Engineer: The target is a peptidase C39-like domain-containing protein from Saccharopolyspora. Its site spans strands and loops rich in aromatic residues and prolines, with charged residues nearby.

The target sequence: MLLRVEPTEHGPDRTHGSGPAQHVLALVVERQERADWCWAAVACSVARFWGCHDWSQERVAAATPRPGQPSSGSDFARLDDALSAVGCFDHWSPGHPGFARLATEIAVGRPVGVQVQAADFAHFVLVIGYHRGRRELQIADPAHGPSVQPCDRFPICYPPVPGFWQGTYWTRPPVNR

The starting minibinder, of 63 residues: MPLMLLTRAQVRETRDQFESPGIRFVDGDAPAAITRDDDGRLVARAVDEDEYERLVEELERAR

This is the structural model for those sequences.
Amino acid sequence: MLLRVEPTEHGPDRTHGSGPAQHVLALVVERQERADWCWAAVACSVARFWGCHDWSQERVAAATPRPGQPSSGSDFARLDDALSAVGCFDHWSPGHPGFARLATEIAVGRPVGVQVQAADFAHFVLVIGYHRGRRELQIADPAHGPSVQPCDRFPICYPPVPGFWQGTYWTRPPVNR
Amino acid sequence: MPLMLLTRAQVRETRDQFESPGIRFVDGDAPAAITRDDDGRLVARAVDEDEYERLVEELERAR
């Protein structure tokens, strides 16, 4: 039943399936200033999206703790730590959450962080939009620019960074301001 | 460490989508871990709830 509802249909709750056919958040992700600063660019851009313009990637990097054993030679930080530093982290969950959950989140105005895990590094991007009929996601990538990705392939194949959707970083508006 | 985890609900929702791109699903109506087999092929292996929770903790530590 839930699965019989498709590009024009939805699961058993028609109220949820009657939301906008597509939506794209007014978020333009900053280009990452360093090769290993996807986390800083994403966090800074999410903060700016919610009206916090006092952040820069350098300020985010200064405010974000690093893992206890950082990757050799890189300045990597976890996206939840970077989002927490700017006050915009809600929670983490493993893997891909599914199209319906992503569409609901975007429809209520919340971008979603994605960990794309390649063989020996992680890359962070944002889901900022959806199209129900095509089951497509609009992706804002601080390294590779914007793209539209099929939801059915993106979790196992992101062409700019071949890898897997290993984790999801749910965002929230900052408490202050 | 798995490449990606799927809950039981996500397996039901995505099996046909991911099998078409080439991930082989093995066994039943259960959560799954996507891994590579000895030949490097992608497999969605069924896992029980205890293993699922352990693998979630592993992914969380590695995030």
């Amino acid at each position: 039943m839930l699965l019989r509802v498709e590009p024009t249909e939805h699961g058993p709750d028609r109220t949820h399936g009657s939301g906008p056919a597509q939506h794209v958040l007014a978020l333009v992700v900053e280009r990452q200033e360093r090769a290993d600063w996807c986390w800083a660019a994403v966090a800074c851009s999410v903060a700016r999206f919610w009206g916090c313009h006092d952040w820069s990637q350098e300020r985010v990097a200064a405010a974000t703790p690093r893992p206890g054993q950082p990757s050799s030679g890189s300045d990597f930080a976890r996206l939840d730590d970077a989002l927490s530093a700017v006050g915009c982290f809600d929670h983490w969950s493993p893997g891909h959450p599914g199209f319906a959950r992503l569409a609901t989140e975007i429809a209520v105005g919340r971008p979603v962080g994605v960990q794309v895990q390649a063989a020996d590094f992680a890359h962070f991007v944002l889901v900022i939009g959806y199209h129900r009929g095509r089951r497509e996601l609009q992706i804002a990538d601080p390294a590779h620019g914007p793209s539209v990705q099929p939801c059915d392939r993106f979790p196992i194949c992101y062409p700019p960074v071949p890898g897997f959707w290993q984790g999801t970083y749910w965002t929230r508006p900052p408490v202050n301001r | 460490m798995p490449l990606m985890l799927l809950t039981r609900a996500q397996v039901r929702e995505t099996r046909d989508q991911f099998e078409s791109p080439g991930i082989r699903f093995v066994d039943g109506d259960a959560p799954a871990a996507i891994t590579r087999d000895d030949d490097g092929r992608l497999v969605a292996r069924a896992v029980d709830e205890d293993e699922y929770e352990r693998l979630v903790e592993e992914l969380e530590r590695a995030r």

Analyst: All structures and binding effects here are inferred by computation, not observed. Residues numbered above 63 belong to the target; lower numbers are the binder's unless stated. The baseline is the best design so far.

Engineer: Is the V56H mutant a poorer binder than the starting design?

Analyst: Yes, far poorer by prediction. V56, in the second helix, rests against target W92 and P94; with histidine, no reliable binding arrangement emerges. A polar ring may suit that nonpolar surface badly.

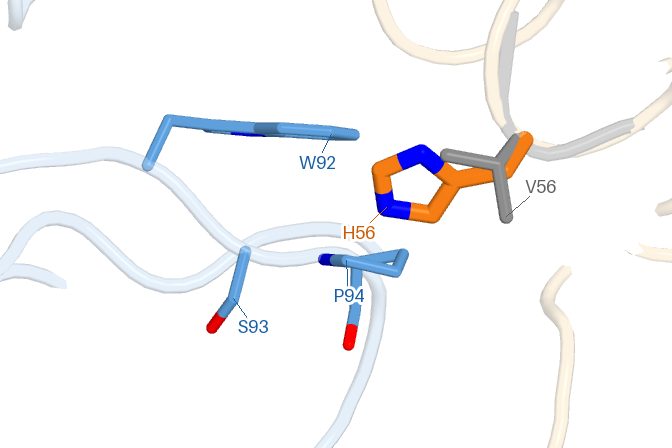
V56H laid onto the earlier pose near target W92 and P94, with the old side chain gray, the new orange and the target blue. Dashes in these pictures mark polar contacts in a single prediction; a bond that most other predictions lack is treated as absent in the text.

Engineer: Where does T35S land relative to the baseline?

Analyst: Above it in predicted binding, so it becomes the baseline. T35, in the second strand, has no steady contact, and serine only grazes F164. The binder resettles, bringing P2 against Q117, A118 and A119 while L3 leaves F164, so the benefit may be indirect.

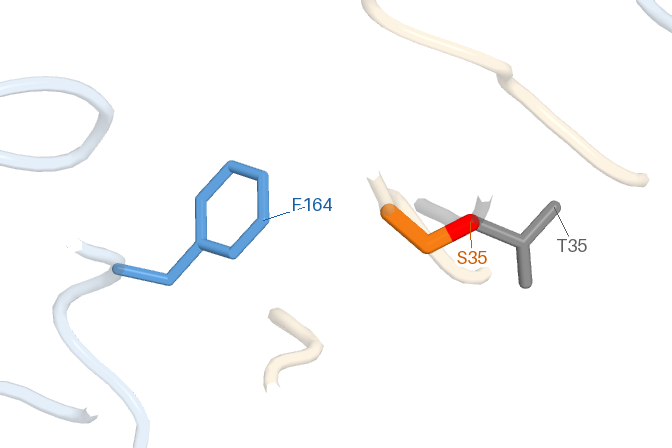
T35S beside target F164.

Engineer: Is L3V tighter or looser than the baseline?

Analyst: Neither; predicted affinity is about the same, and L3 stays. This loop residue hydrogen-bonds to Q166 through its backbone, which valine does too.

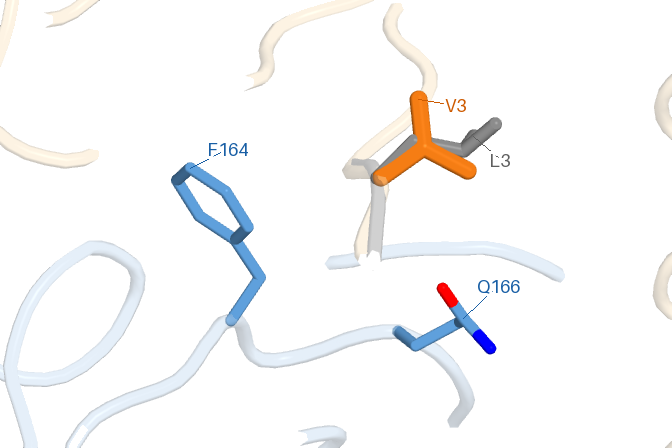
L3V near target F164 and Q166.

Engineer: Is M4L+S20E a poorer binder?

Analyst: No, it is predicted to be equivalent, and is not adopted. In the first strand, leucine keeps methionine's contacts with P155 and F164 but loses W165. In the first helix, E20 gives up serine's hydrogen bond to the target's T8. The binder shifts and F18 reaches I156, so gains and losses may cancel.

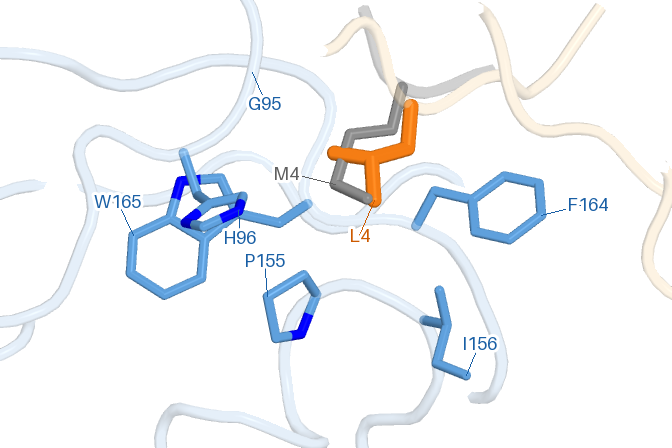
M4L near target P155, F164 and W165.

Engineer: Where does Q17F+S35N land?

Analyst: Far below the baseline in the predictions. F17, in the first helix, gains contact with R135 and D152, charged partners that may suit phenylalanine poorly. N35 loses the light touch on F164, and P2 leaves Q117, A118 and A119 as the binder moves. Either substitution could be responsible.

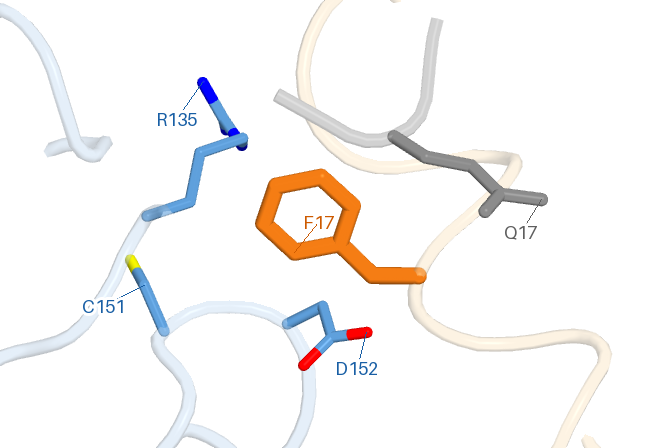
Q17F near target R135 and D152, with the old binder laid onto the new pose.

Engineer: Is M4L+P21L tighter or looser?

Analyst: Tighter, as modelled, and both substitutions carry forward. L4 trades W165 for G95 and H96 while keeping P155 and F164. Position 21, in the first helix, moves from P155 to R153, whose long side chain offers leucine some nonpolar surface. M4L gives no gain alongside S20E, which suggests P21L matters, though it is never tested alone.

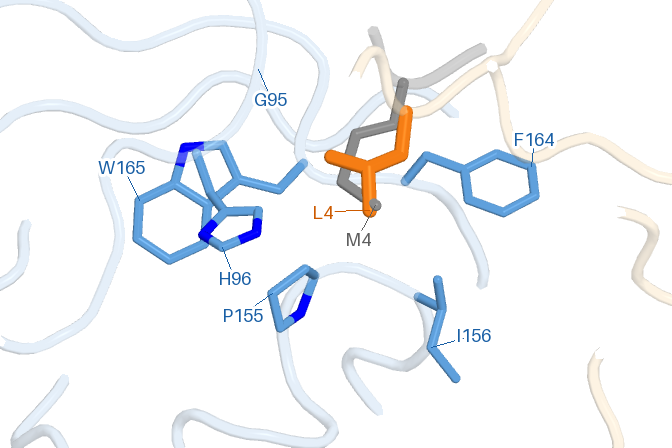
M4L near target G95, H96, P155 and F164.

Engineer: On this baseline, is L3V a poorer binder?

Analyst: No, an equivalent one by prediction, so L3 remains. The backbone bond to Q166 again survives the smaller side chain.

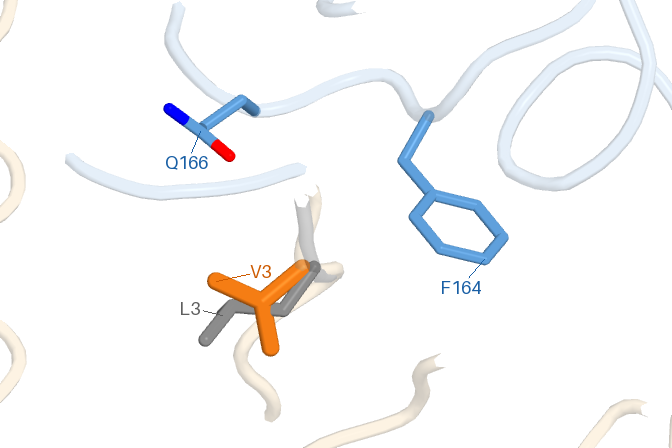
L3V beside target F164 and Q166.

Engineer: Where does L6W+L21I+L59A land?

Analyst: Far below in predicted binding, with no dependable docking. In the baseline, L6 brushes H96, L21 meets R153, and L59 in the second helix lies against W92 and Q166. Tryptophan might crowd the interface, isoleucine might strain the helix, or alanine might leave W92 exposed; these cannot be separated.

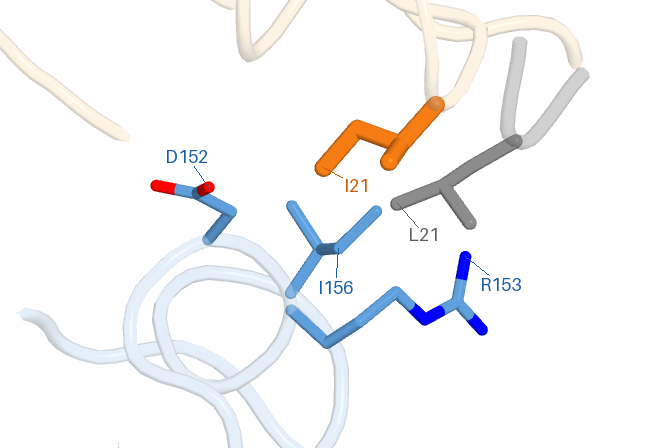
L21I near target D152, R153 and I156.

Engineer: Is R63A tighter or looser?

Analyst: Much looser, the prediction says, and the complex becomes uncertain. The terminal arginine forms a salt bridge with D80 and leans on W92. Alanine can supply neither the charge nor the reach, which apparently outweighs any repulsion from nearby R78.

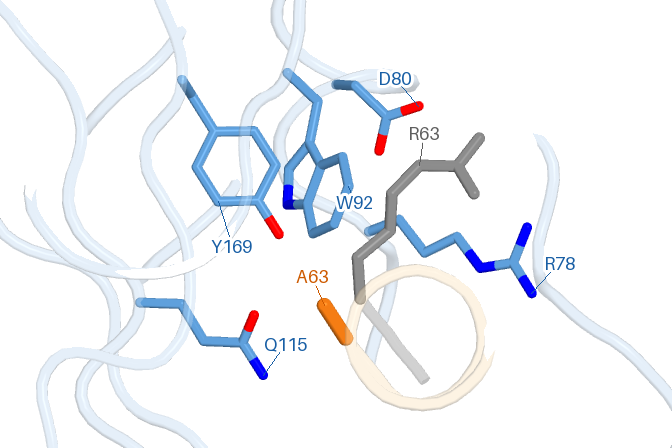
R63A laid onto the earlier pose near target R78, D80 and W92.

Engineer: Is L4F+I34V+V56T a poorer binder?

Analyst: Yes, predicted to be much poorer. F4 keeps F164 and reaches I156 but loses G95, H96 and P155. V34, in the second strand, lets go of I156, while T56 touches W92 as well as P94. P2 also loses Q117, A118 and A119. The rigid ring may fit badly at position 4, but no substitution is isolated.

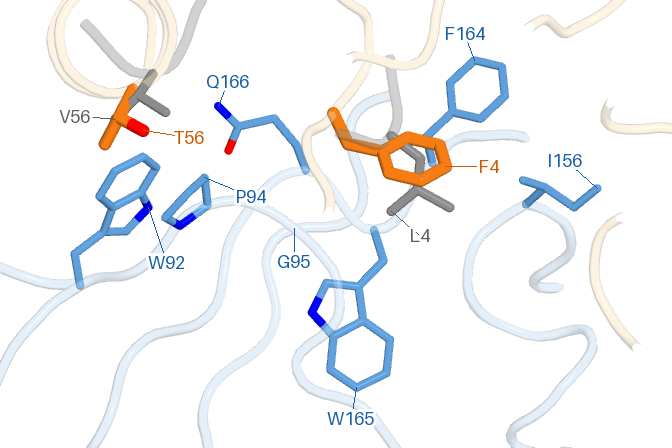
L4F and V56T near target W92, P94, I156 and F164.

Engineer: Where does L4Q+Q10E+E60P land?

Analyst: Far below; the prediction finds no convincing complex. Glutamine puts a polar group where L4 meets P155 and F164. Glutamate cannot donate a hydrogen bond as Q10 may to the H96 backbone. Proline could disrupt the second helix where E60 contacts W92. Any of these might contribute.

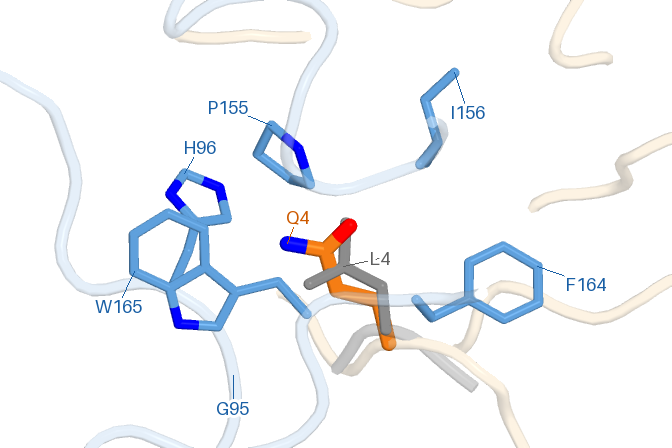
L4Q laid onto the earlier pose near target H96, P155 and F164.

Engineer: Is S35F+R63K tighter or looser?

Analyst: Predicted to be far looser, without a trustworthy placement. Phenylalanine adds bulk where serine just reaches F164. Lysine keeps the charge but lacks arginine's flat guanidinium group, which may matter against D80 and W92. The blame could lie with either.

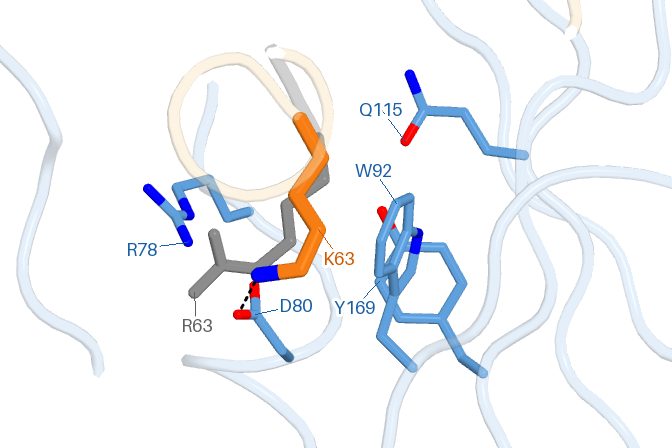
R63K near target R78, D80 and W92.

Engineer: Is L3F+L4M+V56Y a poorer binder?

Analyst: No, it is computed to be equivalent, and the baseline stands. F3 only skims F164 and Q166, without the backbone bond. M4 regains W165 but loses H96, and Y56 covers both W92 and P94. Tyrosine fits in this combination, so size alone probably does not explain the histidine result.

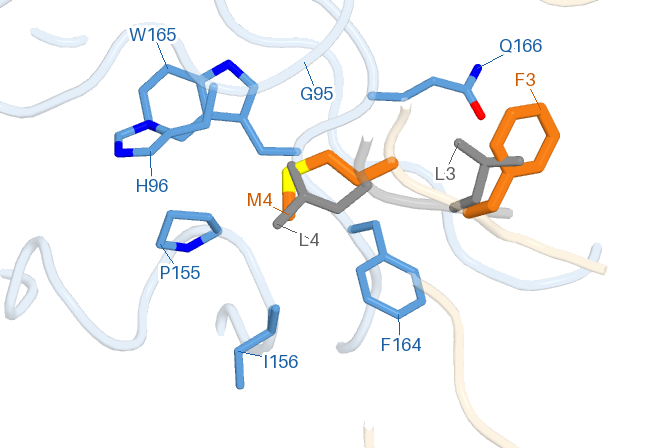
L4M and L3F near target P155, F164, W165 and Q166.

Engineer: Where does T14L+Q17G+L42P land?

Analyst: Above the baseline in predicted binding, and all three are kept. In the first helix, L14 now lightly touches C151, D152 and P155, while G17 retains only a trace of the D152 contact. P42, in the third strand, meets F164 as leucine does. Q10 gains P97, and E13 reaches G98 and hydrogen-bonds to the F99 backbone. The first helix may therefore sit better, though no single substitution earns the credit.

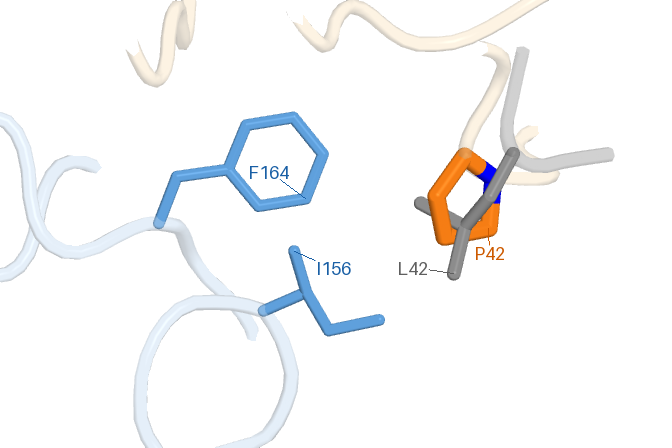
L42P near target I156 and F164.

Engineer: Is I23F+L59R tighter or looser?

Analyst: Far looser in the model. The loop residue I23 touches I156, but phenylalanine does not. R59 still lies against W92 and Q166, though it brings charge to a spot leucine fills, and E13 loses its packing with R135. Lost nonpolar contact and poorly accommodated charge are both plausible causes.

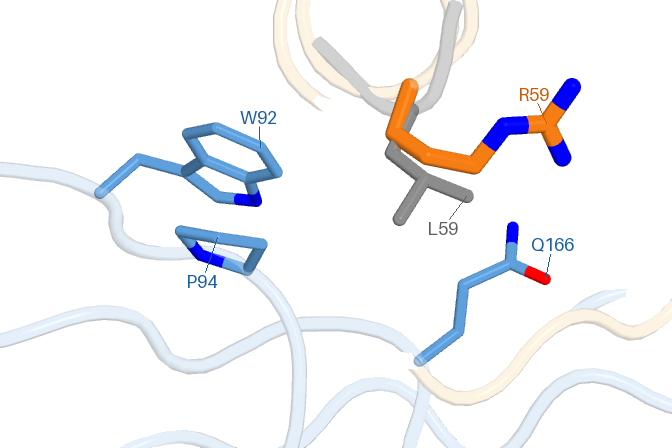
L59R near target W92, P94 and Q166.

Engineer: Is L3F+P42L a poorer binder?

Analyst: No, predicted binding is equivalent, so neither is kept. F3 preserves the backbone bond to Q166, and L42 contacts F164 as proline does. This hints that the earlier gain owes more to positions 14 and 17.

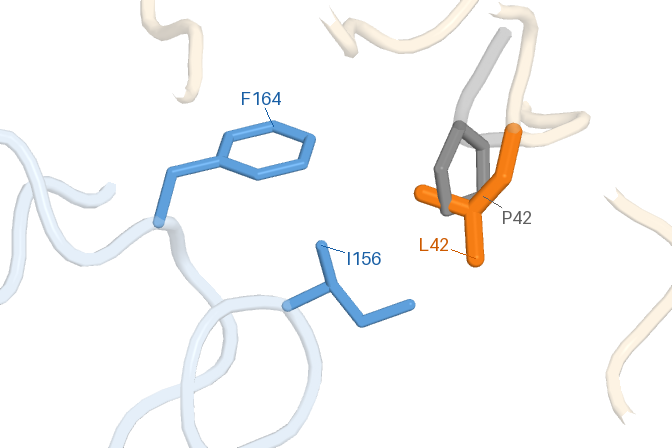
P42L near target I156 and F164.

Engineer: Where does L3F alone land?

Analyst: On par in the predictions, leaving the baseline unchanged. The backbone bond to Q166 persists, and I34 replaces I23 against I156. As with valine, the side chain seems to matter little.

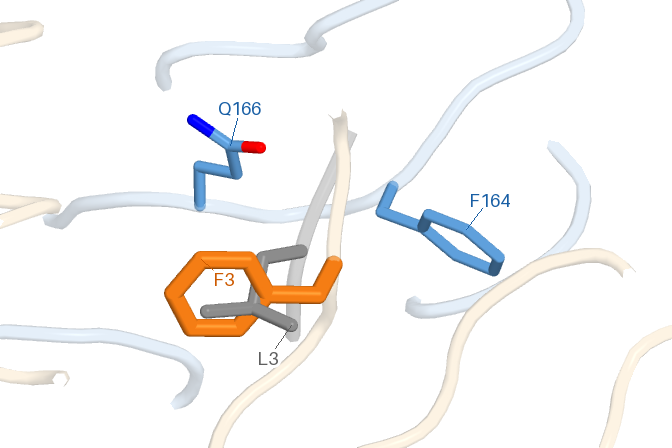
L3F near target F164 and Q166.

Engineer: Which design is best overall?

Analyst: The one carrying M4L+T14L+Q17G+P21L+T35S+L42P. It is predicted to bind far better than the start, with a confidently modelled interface.

Its sequence: MPLLLLTRAQVRELRDGFESLGIRFVDGDAPAAISRDDDGRPVARAVDEDEYERLVEELERAR

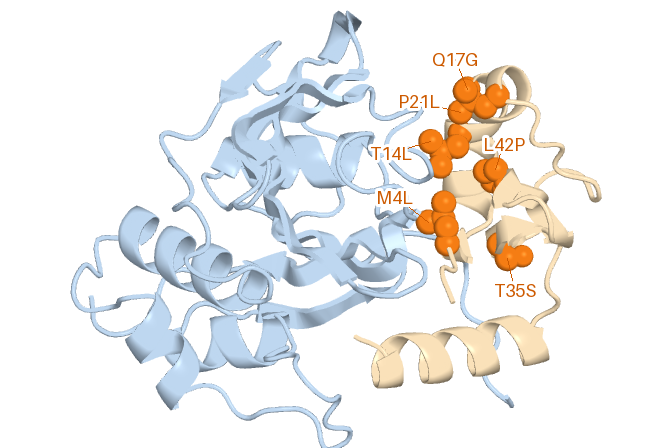
The whole final complex, with the target pale blue, the binder pale orange and side chains that differ from the start as orange spheres.

Engineer: What does this target want from a binder?

Analyst: The predictions favor nonpolar cover for two patches. Around P155, I156 and F164, that means leucine or methionine at 4, leucine or proline at 42, and F18, L21 and I23. Around W92 and P94, it means L59 and valine, or possibly tyrosine, at 56.

They also favor arginine at 63 to pair with D80, Q10 and E13 bonding to the backbone at H96 and F99, and E13 pairing with R135. A small serine at 35 goes with P2 resting on Q117, A118 and A119. Position 3 works mainly through its backbone and accepts leucine, valine or phenylalanine.

The clearest things to avoid are histidine at 56 and alanine at 63. Larger residues at 35, phenylalanine or glutamine at 4, and alanine or arginine at 59 are also suspect, although they appear only in combinations.